# Designing a nanobody against a CHC2 zinc finger protein

Our target is a zinc finger CHC2-type domain-containing protein from Pseudomonadota: MKKAHPTLGKHRNTNTDKPKKFGLNRALLPDPIEYLNARGYAVKGRGEWREMICPFHDDSTPSLRINSRKGCFKCMACEAKGGDLIAFHQLLTGKSFIEACKDLGAWENDK

Our starting nanobody, numbered sequentially along the chain: EVQLVESGGGLVQPGGSLRLSCAASGSISGANLKAWYRQAPGKGRELVAGISVIGDTKYADSVKGRFTISRDNAKNTLYLQMNSLRPEDTAVYYCAFERRPGVLEEPYYYWGQGTLVTVSS

The predicted pose of the binder on its target:
Amino acid sequence: MKKAHPTLGKHRNTNTDKPKKFGLNRALLPDPIEYLNARGYAVKGRGEWREMICPFHDDSTPSLRINSRKGCFKCMACEAKGGDLIAFHQLLTGKSFIEACKDLGAWENDK
Amino acid sequence: EVQLVESGGGLVQPGGSLRLSCAASGSISGANLKAWYRQAPGKGRELVAGISVIGDTKYADSVKGRFTISRDNAKNTLYLQMNSLRPEDTAVYYCAFERRPGVLEEPYYYWGQGTLVTVSS
């Protein structure tokens, strides 16, 4: 008889006092540059801040700056901005926070 | 400044088809969702169909399988193909471009003037 939350479908000798964390696990987020390359975005630069053509308005020159570590971004030509890669994916897809986290492989399910 | 002009509305019999167009002019900056809304007499404006920056679509349950949203980015035009029309589809149809600078920001909308669709015998 198990009184604890299951973790990955297995019982543990350490009892149920370890907190079960649902939802977003930021350690599972993809690398922002790999994410962008996989989706066909040409990312320019070599430093922590990179540039790309903004997908959120009609643009023929790179105007969006994005952080290679955190994925925070701001377009210098339009209003588009966000604090991490999740926000970028949400603006791109129109999906909810939870759906975006799942798309990015960073959402830990309870099943 | 963005101006949206709908066209293609009219009178059609039940079971008929219409194709709505929305021509956008001016600078379209920050639009995250392009959509069709409709408003029947005495009712609120409701989402009919939307298309995201990357082309993902969503539909109201009442129109799924009958309506198709599409776009032509080169012509800066949004379309709604309406098939198997029913009397309850009668409404003024509005083109809308949603701007959302960030996911936590309030959306800002550009609206067209609307085009009337009447489905009647």

Every structure and binding outcome here is a prediction from a modeled interface, not a measurement.

## 1. P101Y/G102S

We begin with P101Y/G102S, in the nanobody's CDR3. The starting design cannot be placed reliably on the target, so we have no contacts for either old residue.

The result is a predicted gain, and this becomes our parent sequence. Y101 lies against target E79 and forms a backbone hydrogen bond with target K81, which S102 also touches. Proline has no backbone NH to donate, so replacing it may help this pairing, though we cannot separate the two mutations.

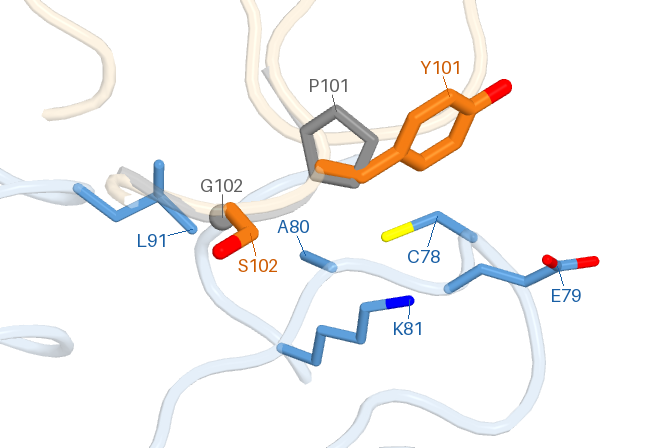
P101Y/G102S near target C78, E79, A80, K81 and L91, with old side chains gray, new ones orange and target residues blue. Throughout, dashed lines are the polar contacts of just the one model drawn; the text follows the consensus of the predictions, so the two can differ.

## 2. I54T/Y101F/V103S

Next is I54T/Y101F/V103S. In the parent sequence, I54 in CDR2 rests on target L92, Y101 meets target E79 and K81, and V103 in CDR3 touches target A87 and Q90.

We get a large predicted loss and no dependable binding mode, so the parent stays. Two greasy side chains have become small and polar, which plausibly weakens their grip on the target's helix.

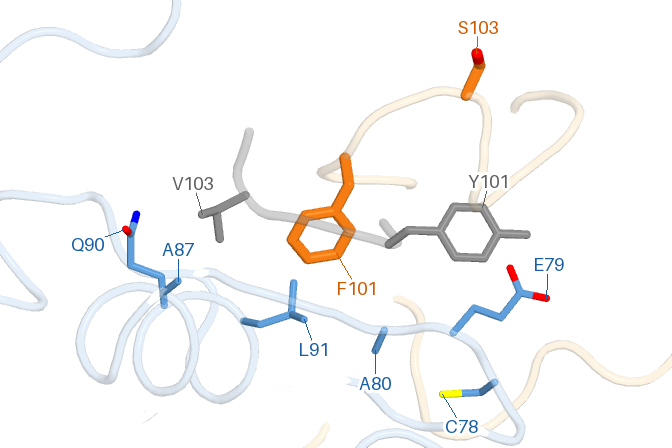
Y101F and V103S laid onto the parent's pose, near target E79, A87 and Q90.

## 3. G30L/Y101V/V103L

Now consider G30L/Y101V/V103L. G30, in CDR1, makes a backbone hydrogen bond with target C78, while Y101 and V103 sit as before.

Predicted affinity is lower, and we set the variant aside. Its placement is uncertain. Leucine may crowd the close approach that glycine allows, or valine may cover too little of the target at 101.

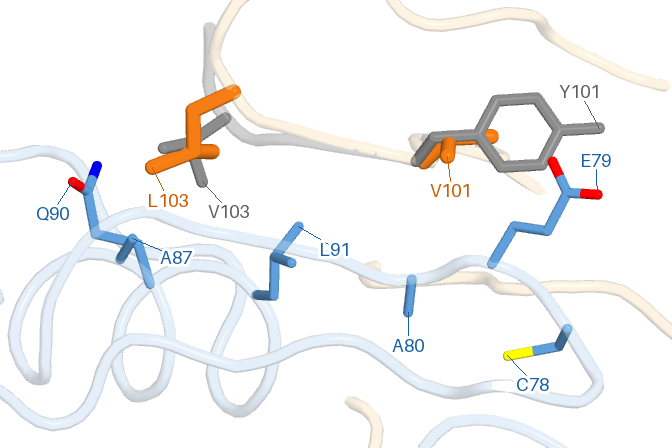
Y101V and V103L near target C78, E79, A87 and Q90.

## 4. V53I/L104I

This round tries V53I/L104I. V53, in CDR2, touches target F56 and L92. L104, in CDR3, has no persistent contact.

Here the predicted gain is large, and we carry both mutations forward. The nanobody shifts: I53 keeps both hydrophobic partners and adds a backbone hydrogen bond to target L92. Binder N32 now hydrogen-bonds to the target's L91 backbone, I54 reaches target T93, and Y101 reaches target C78, while binder A31 leaves target F56 and L91.

Isoleucine's extra carbon may fill the hydrophobic patch better. I104 still makes no lasting contact, but it could contribute by shaping the loop.

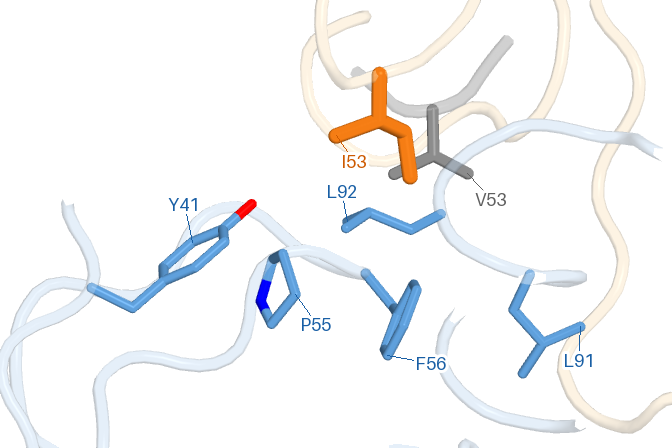
V53I near target Y41, P55, F56, L91 and L92.

## 5. S27V/R100I/V103A

We turn to S27V/R100I/V103A. S27, in CDR1, touches target D58. In CDR3, R100 leans on target L91, and V103 spans target A87, Q90 and L91.

The combination is computed to be strongly unfavorable, and we discard it. No trustworthy complex emerges. Shortening both 100 and 103 may leave target L91 poorly covered, since even arginine offers a long nonpolar stem.

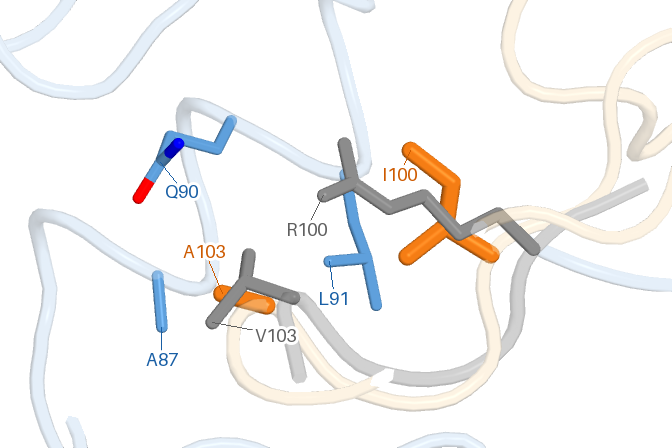
V103A and R100I near target A87, Q90 and L91.

## 6. S29Y/Y101F

What about S29Y/Y101F? S29, in CDR1, only brushes target P55, H57 and D58. Y101 lies along target C78, E79 and A80, with its backbone bonded to K81.

Predicted affinity is much lower, so the parent stands. Y29 touches target H57. F101 keeps target E79 and the backbone bond but loses C78 and A80. The hydroxyl may help seat the ring, or the bulk at 29 may disturb the fit.

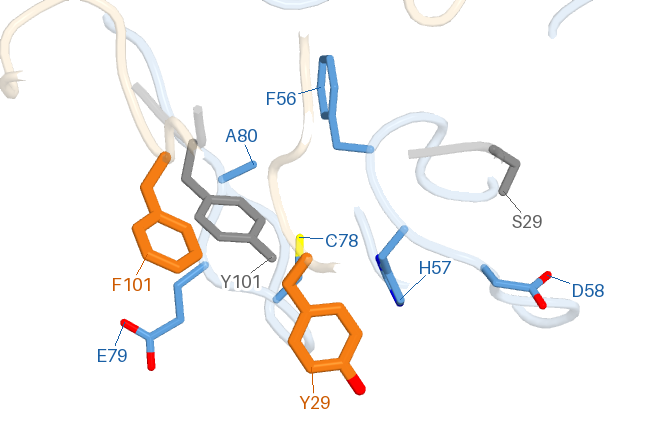
Y101F and S29Y near target H57, C78, E79 and A80.

## 7. Y101H/V103L

With Y101H/V103L, we change the tyrosine along the target's C78–K81 loop and the valine against its A87, Q90 and L91.

This is a predicted loss, and neither mutation is kept. L103 has the same partners as valine. H101 retains the bond to target K81 and adds one to the C78 backbone, but gives up tyrosine's packing. Perhaps the new hydrogen bond cannot repay that lost surface, though leucine could also fit less well.

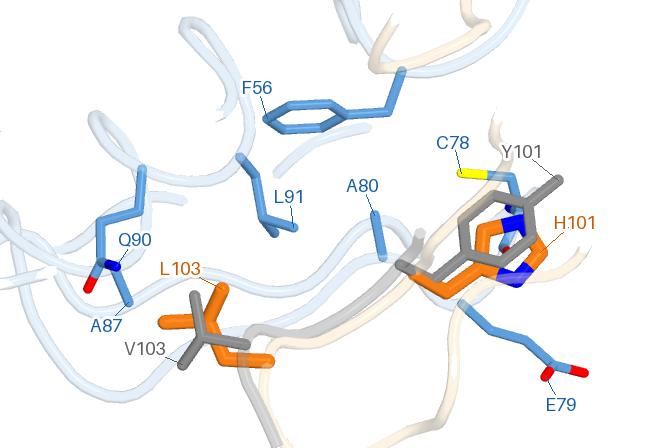
Y101H and V103L near target C78, E79, A80, A87, Q90 and L91.

## 8. Y101D/S102T

Staying in CDR3, we try Y101D/S102T. Y101 follows the target's C78–K81 loop, and S102 grazes target K81 and L91.

The pair is computed to be very unfavorable and is dropped. Without a reliable structure we can only infer why: aspartate removes the ring and would put a negative charge near target E79.

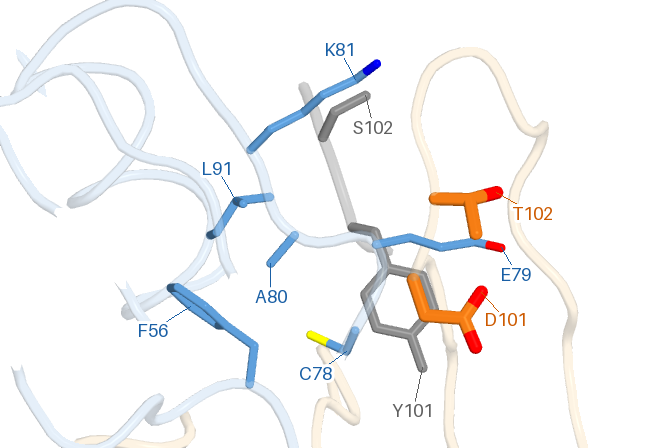
Y101D and S102T laid onto the parent's pose, near target E79, K81 and L91.

## 9. N32R/I53V/Y101G

N32R/I53V/Y101G involves all three CDRs. N32 hydrogen-bonds to the target's L91 backbone, I53 engages target F56 and L92, and Y101 covers target C78 through A80.

A large predicted loss follows, leaving the parent in place. The variant has no convincing position on the target. Glycine and valine remove packing surface, and arginine may be too long to reproduce asparagine's bond.

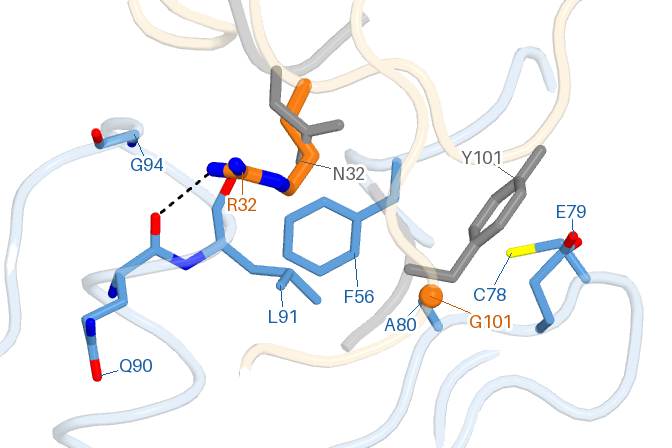
Y101G and N32R near target C78, E79, A80 and L91.

## 10. G30T/N32L/D56N

Now comes G30T/N32L/D56N. G30 skims target P55, F56 and H57, and N32 bonds to target L91. The nanobody's D56, in CDR2, lightly touches target T93 and K95.

Predicted affinity is far lower, with no settled pose, and we keep the parent. Leucine's side chain cannot hydrogen-bond, and neutralizing D56 may sacrifice an attraction to target K95.

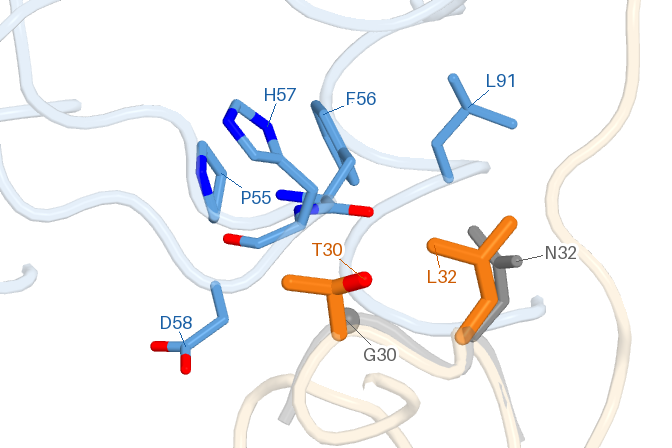
N32L and G30T laid onto the parent's pose, near target P55, F56, H57 and L91.

## 11. S29A/D56I

In S29A/D56I, both old residues make only glancing contacts: S29 with target P55, H57 and D58, and D56 with target T93 and K95.

The predicted loss is large, and we pass over this variant, which cannot be positioned with confidence. Such light contacts hardly explain the result, although the negative charge near target K95 has again been removed.

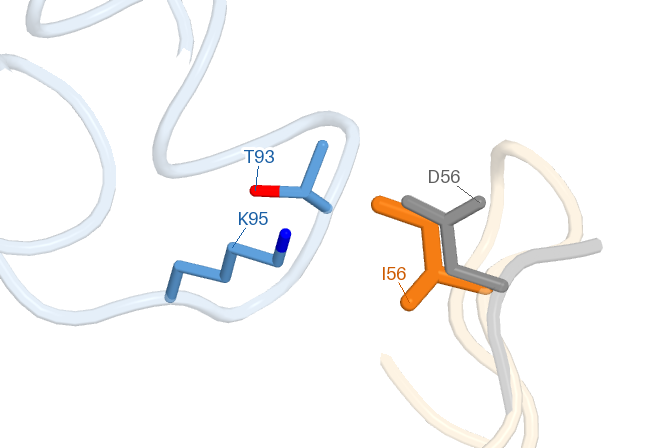
D56I laid onto the parent's pose, near target T93 and K95.

## 12. Y101F/V103G

Back in CDR3, Y101F/V103G takes the hydroxyl from the ring beside target C78 through A80, and removes the side chain facing target A87, Q90 and L91.

This is computed to be strongly unfavorable, so the parent remains. No binding mode is well supported. Glycine probably leaves the helix uncovered and loosens the loop, but phenylalanine may share the cost.

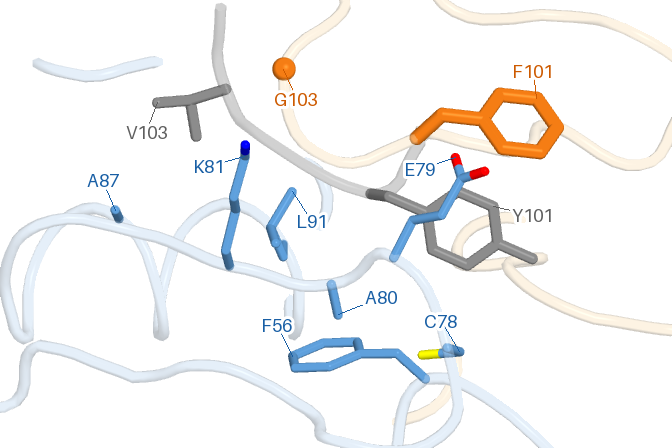
Y101F and V103G laid onto the parent's pose, near target C78, E79, A80, A87 and L91.

## 13. G30Y/I53V/Y101R

Take G30Y/I53V/Y101R. G30 sits lightly by target P55 through H57, I53 holds target F56 and L92, and Y101 lines the target's C78–K81 loop.

We see a large predicted loss and keep none of them. Y30 does contact target F56 and H57, and R101 forms a salt bridge with target E79. But the nanobody moves, V53 loses close packing and its backbone bond, and binder N32 and I54 let go of target L91 and T93, respectively. The new contacts apparently cannot make up for those lost.

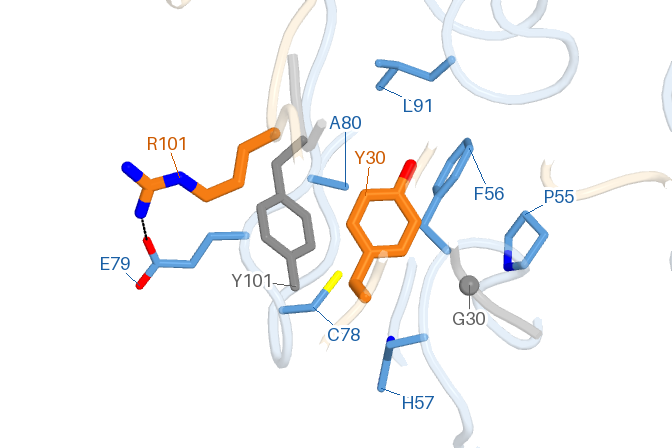
Y101R and G30Y near target F56, H57 and E79.

## 14. S29E/I53L/Y101M

Next we have S29E/I53L/Y101M. S29 is loosely near target P55, H57 and D58. I53 packs with target F56 and L92, bonding to the L92 backbone, and Y101 covers target C78 through A80.

Predicted affinity is much lower, and the parent is retained. E29 touches target H57, binder G30 gains a backbone bond to target F56, and M101 loses target E79. L53 keeps F56 but loses L92. Leucine and isoleucine are the same size, so branching may matter here.

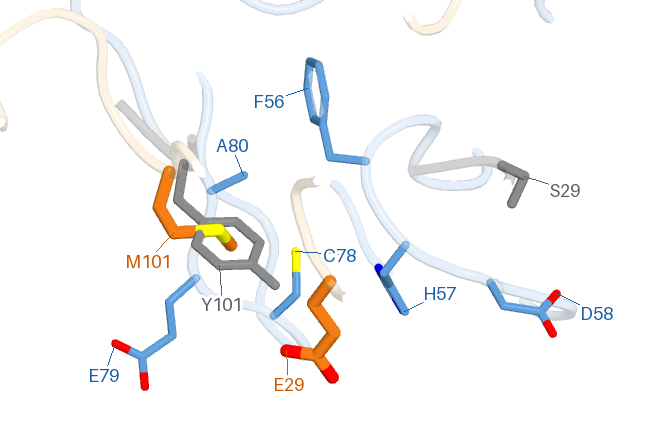
Y101M and S29E near target H57, D58, C78, E79 and A80.

## 15. S52A/I53S

Within CDR2, we try S52A/I53S. S52 rests against target T93, beside I53 on target F56 and L92.

The outcome is a large predicted loss with no credible pose, so we reject it. Serine is probably too small and polar for that hydrophobic patch, and alanine removes a potential hydrogen-bonding group next door.

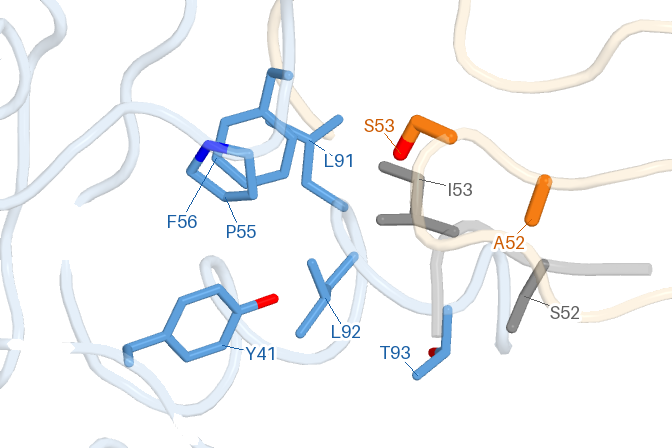
I53S and S52A near target F56, L92 and T93.

## 16. A31I/I54L/V103M

Now A31I/I54L/V103M. A31, in CDR1, has no lasting contact. I54 touches target L92 and T93, and V103 meets target A87, Q90 and L91.

These mutations are computed to be favorable, and we adopt all three. I31 remains without a steady partner, and M103 keeps valine's partners. L54 gives up target T93 but adds a backbone bond to L92. Elsewhere, binder G30 bonds to the target's F56 backbone, S52 bonds to its L92 backbone, and binder D56 settles against target T93. A better-seated CDR2 may explain the gain, though no mutation is tested alone.

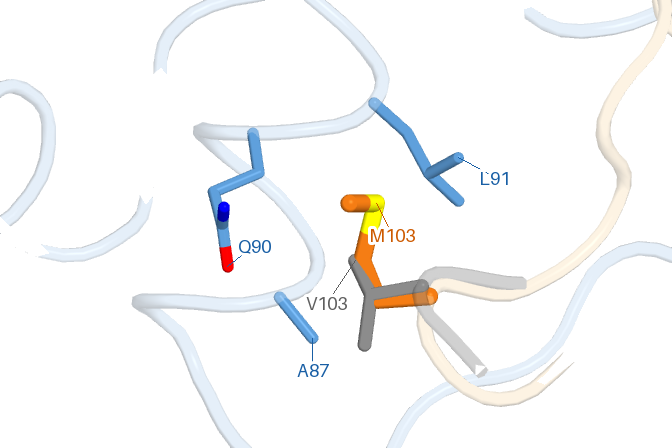
V103M near target A87, Q90 and L91.

## What the predictions favor

The best design overall carries A31I/V53I/I54L/P101Y/G102S/V103M/L104I: EVQLVESGGGLVQPGGSLRLSCAASGSISGINLKAWYRQAPGKGRELVAGISILGDTKYADSVKGRFTISRDNAKNTLYLQMNSLRPEDTAVYYCAFERRYSMIEEPYYYWGQGTLVTVSS

Its predicted affinity is far higher than the starting design's, and its modeled interface is moderately confident.

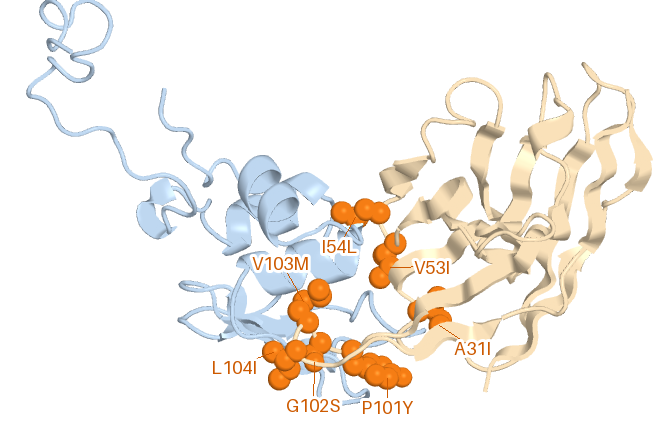
The final complex, with the target pale blue, the nanobody pale orange and side chains changed from the start as orange spheres.

So what does this target want? The predictions favor hydrophobic cover for its F56, L91 and L92, supported by hydrogen bonds to its backbone. On the nanobody, that means isoleucine at 53 and leucine at 54 against target L92, with methionine at 103 and the long R100 against target L91. Tyrosine at 101 follows the target's C78–K81 loop, with S102 beside K81.

Around these, the predictions favor glycine at 30 for a close backbone approach to target F56, and N32 and S52 for bonds to the target's L91 and L92 backbone. They also favor aspartate at 56, which forms a salt bridge with target K95 in the final model.

Because mutations always come in groups, the cautions are inferences. The predictions argue against shrinking 53 or 103, adding bulk at 29 or 30, removing the charge at 56, and trading the packing of Y101 for a hydrogen bond or salt bridge.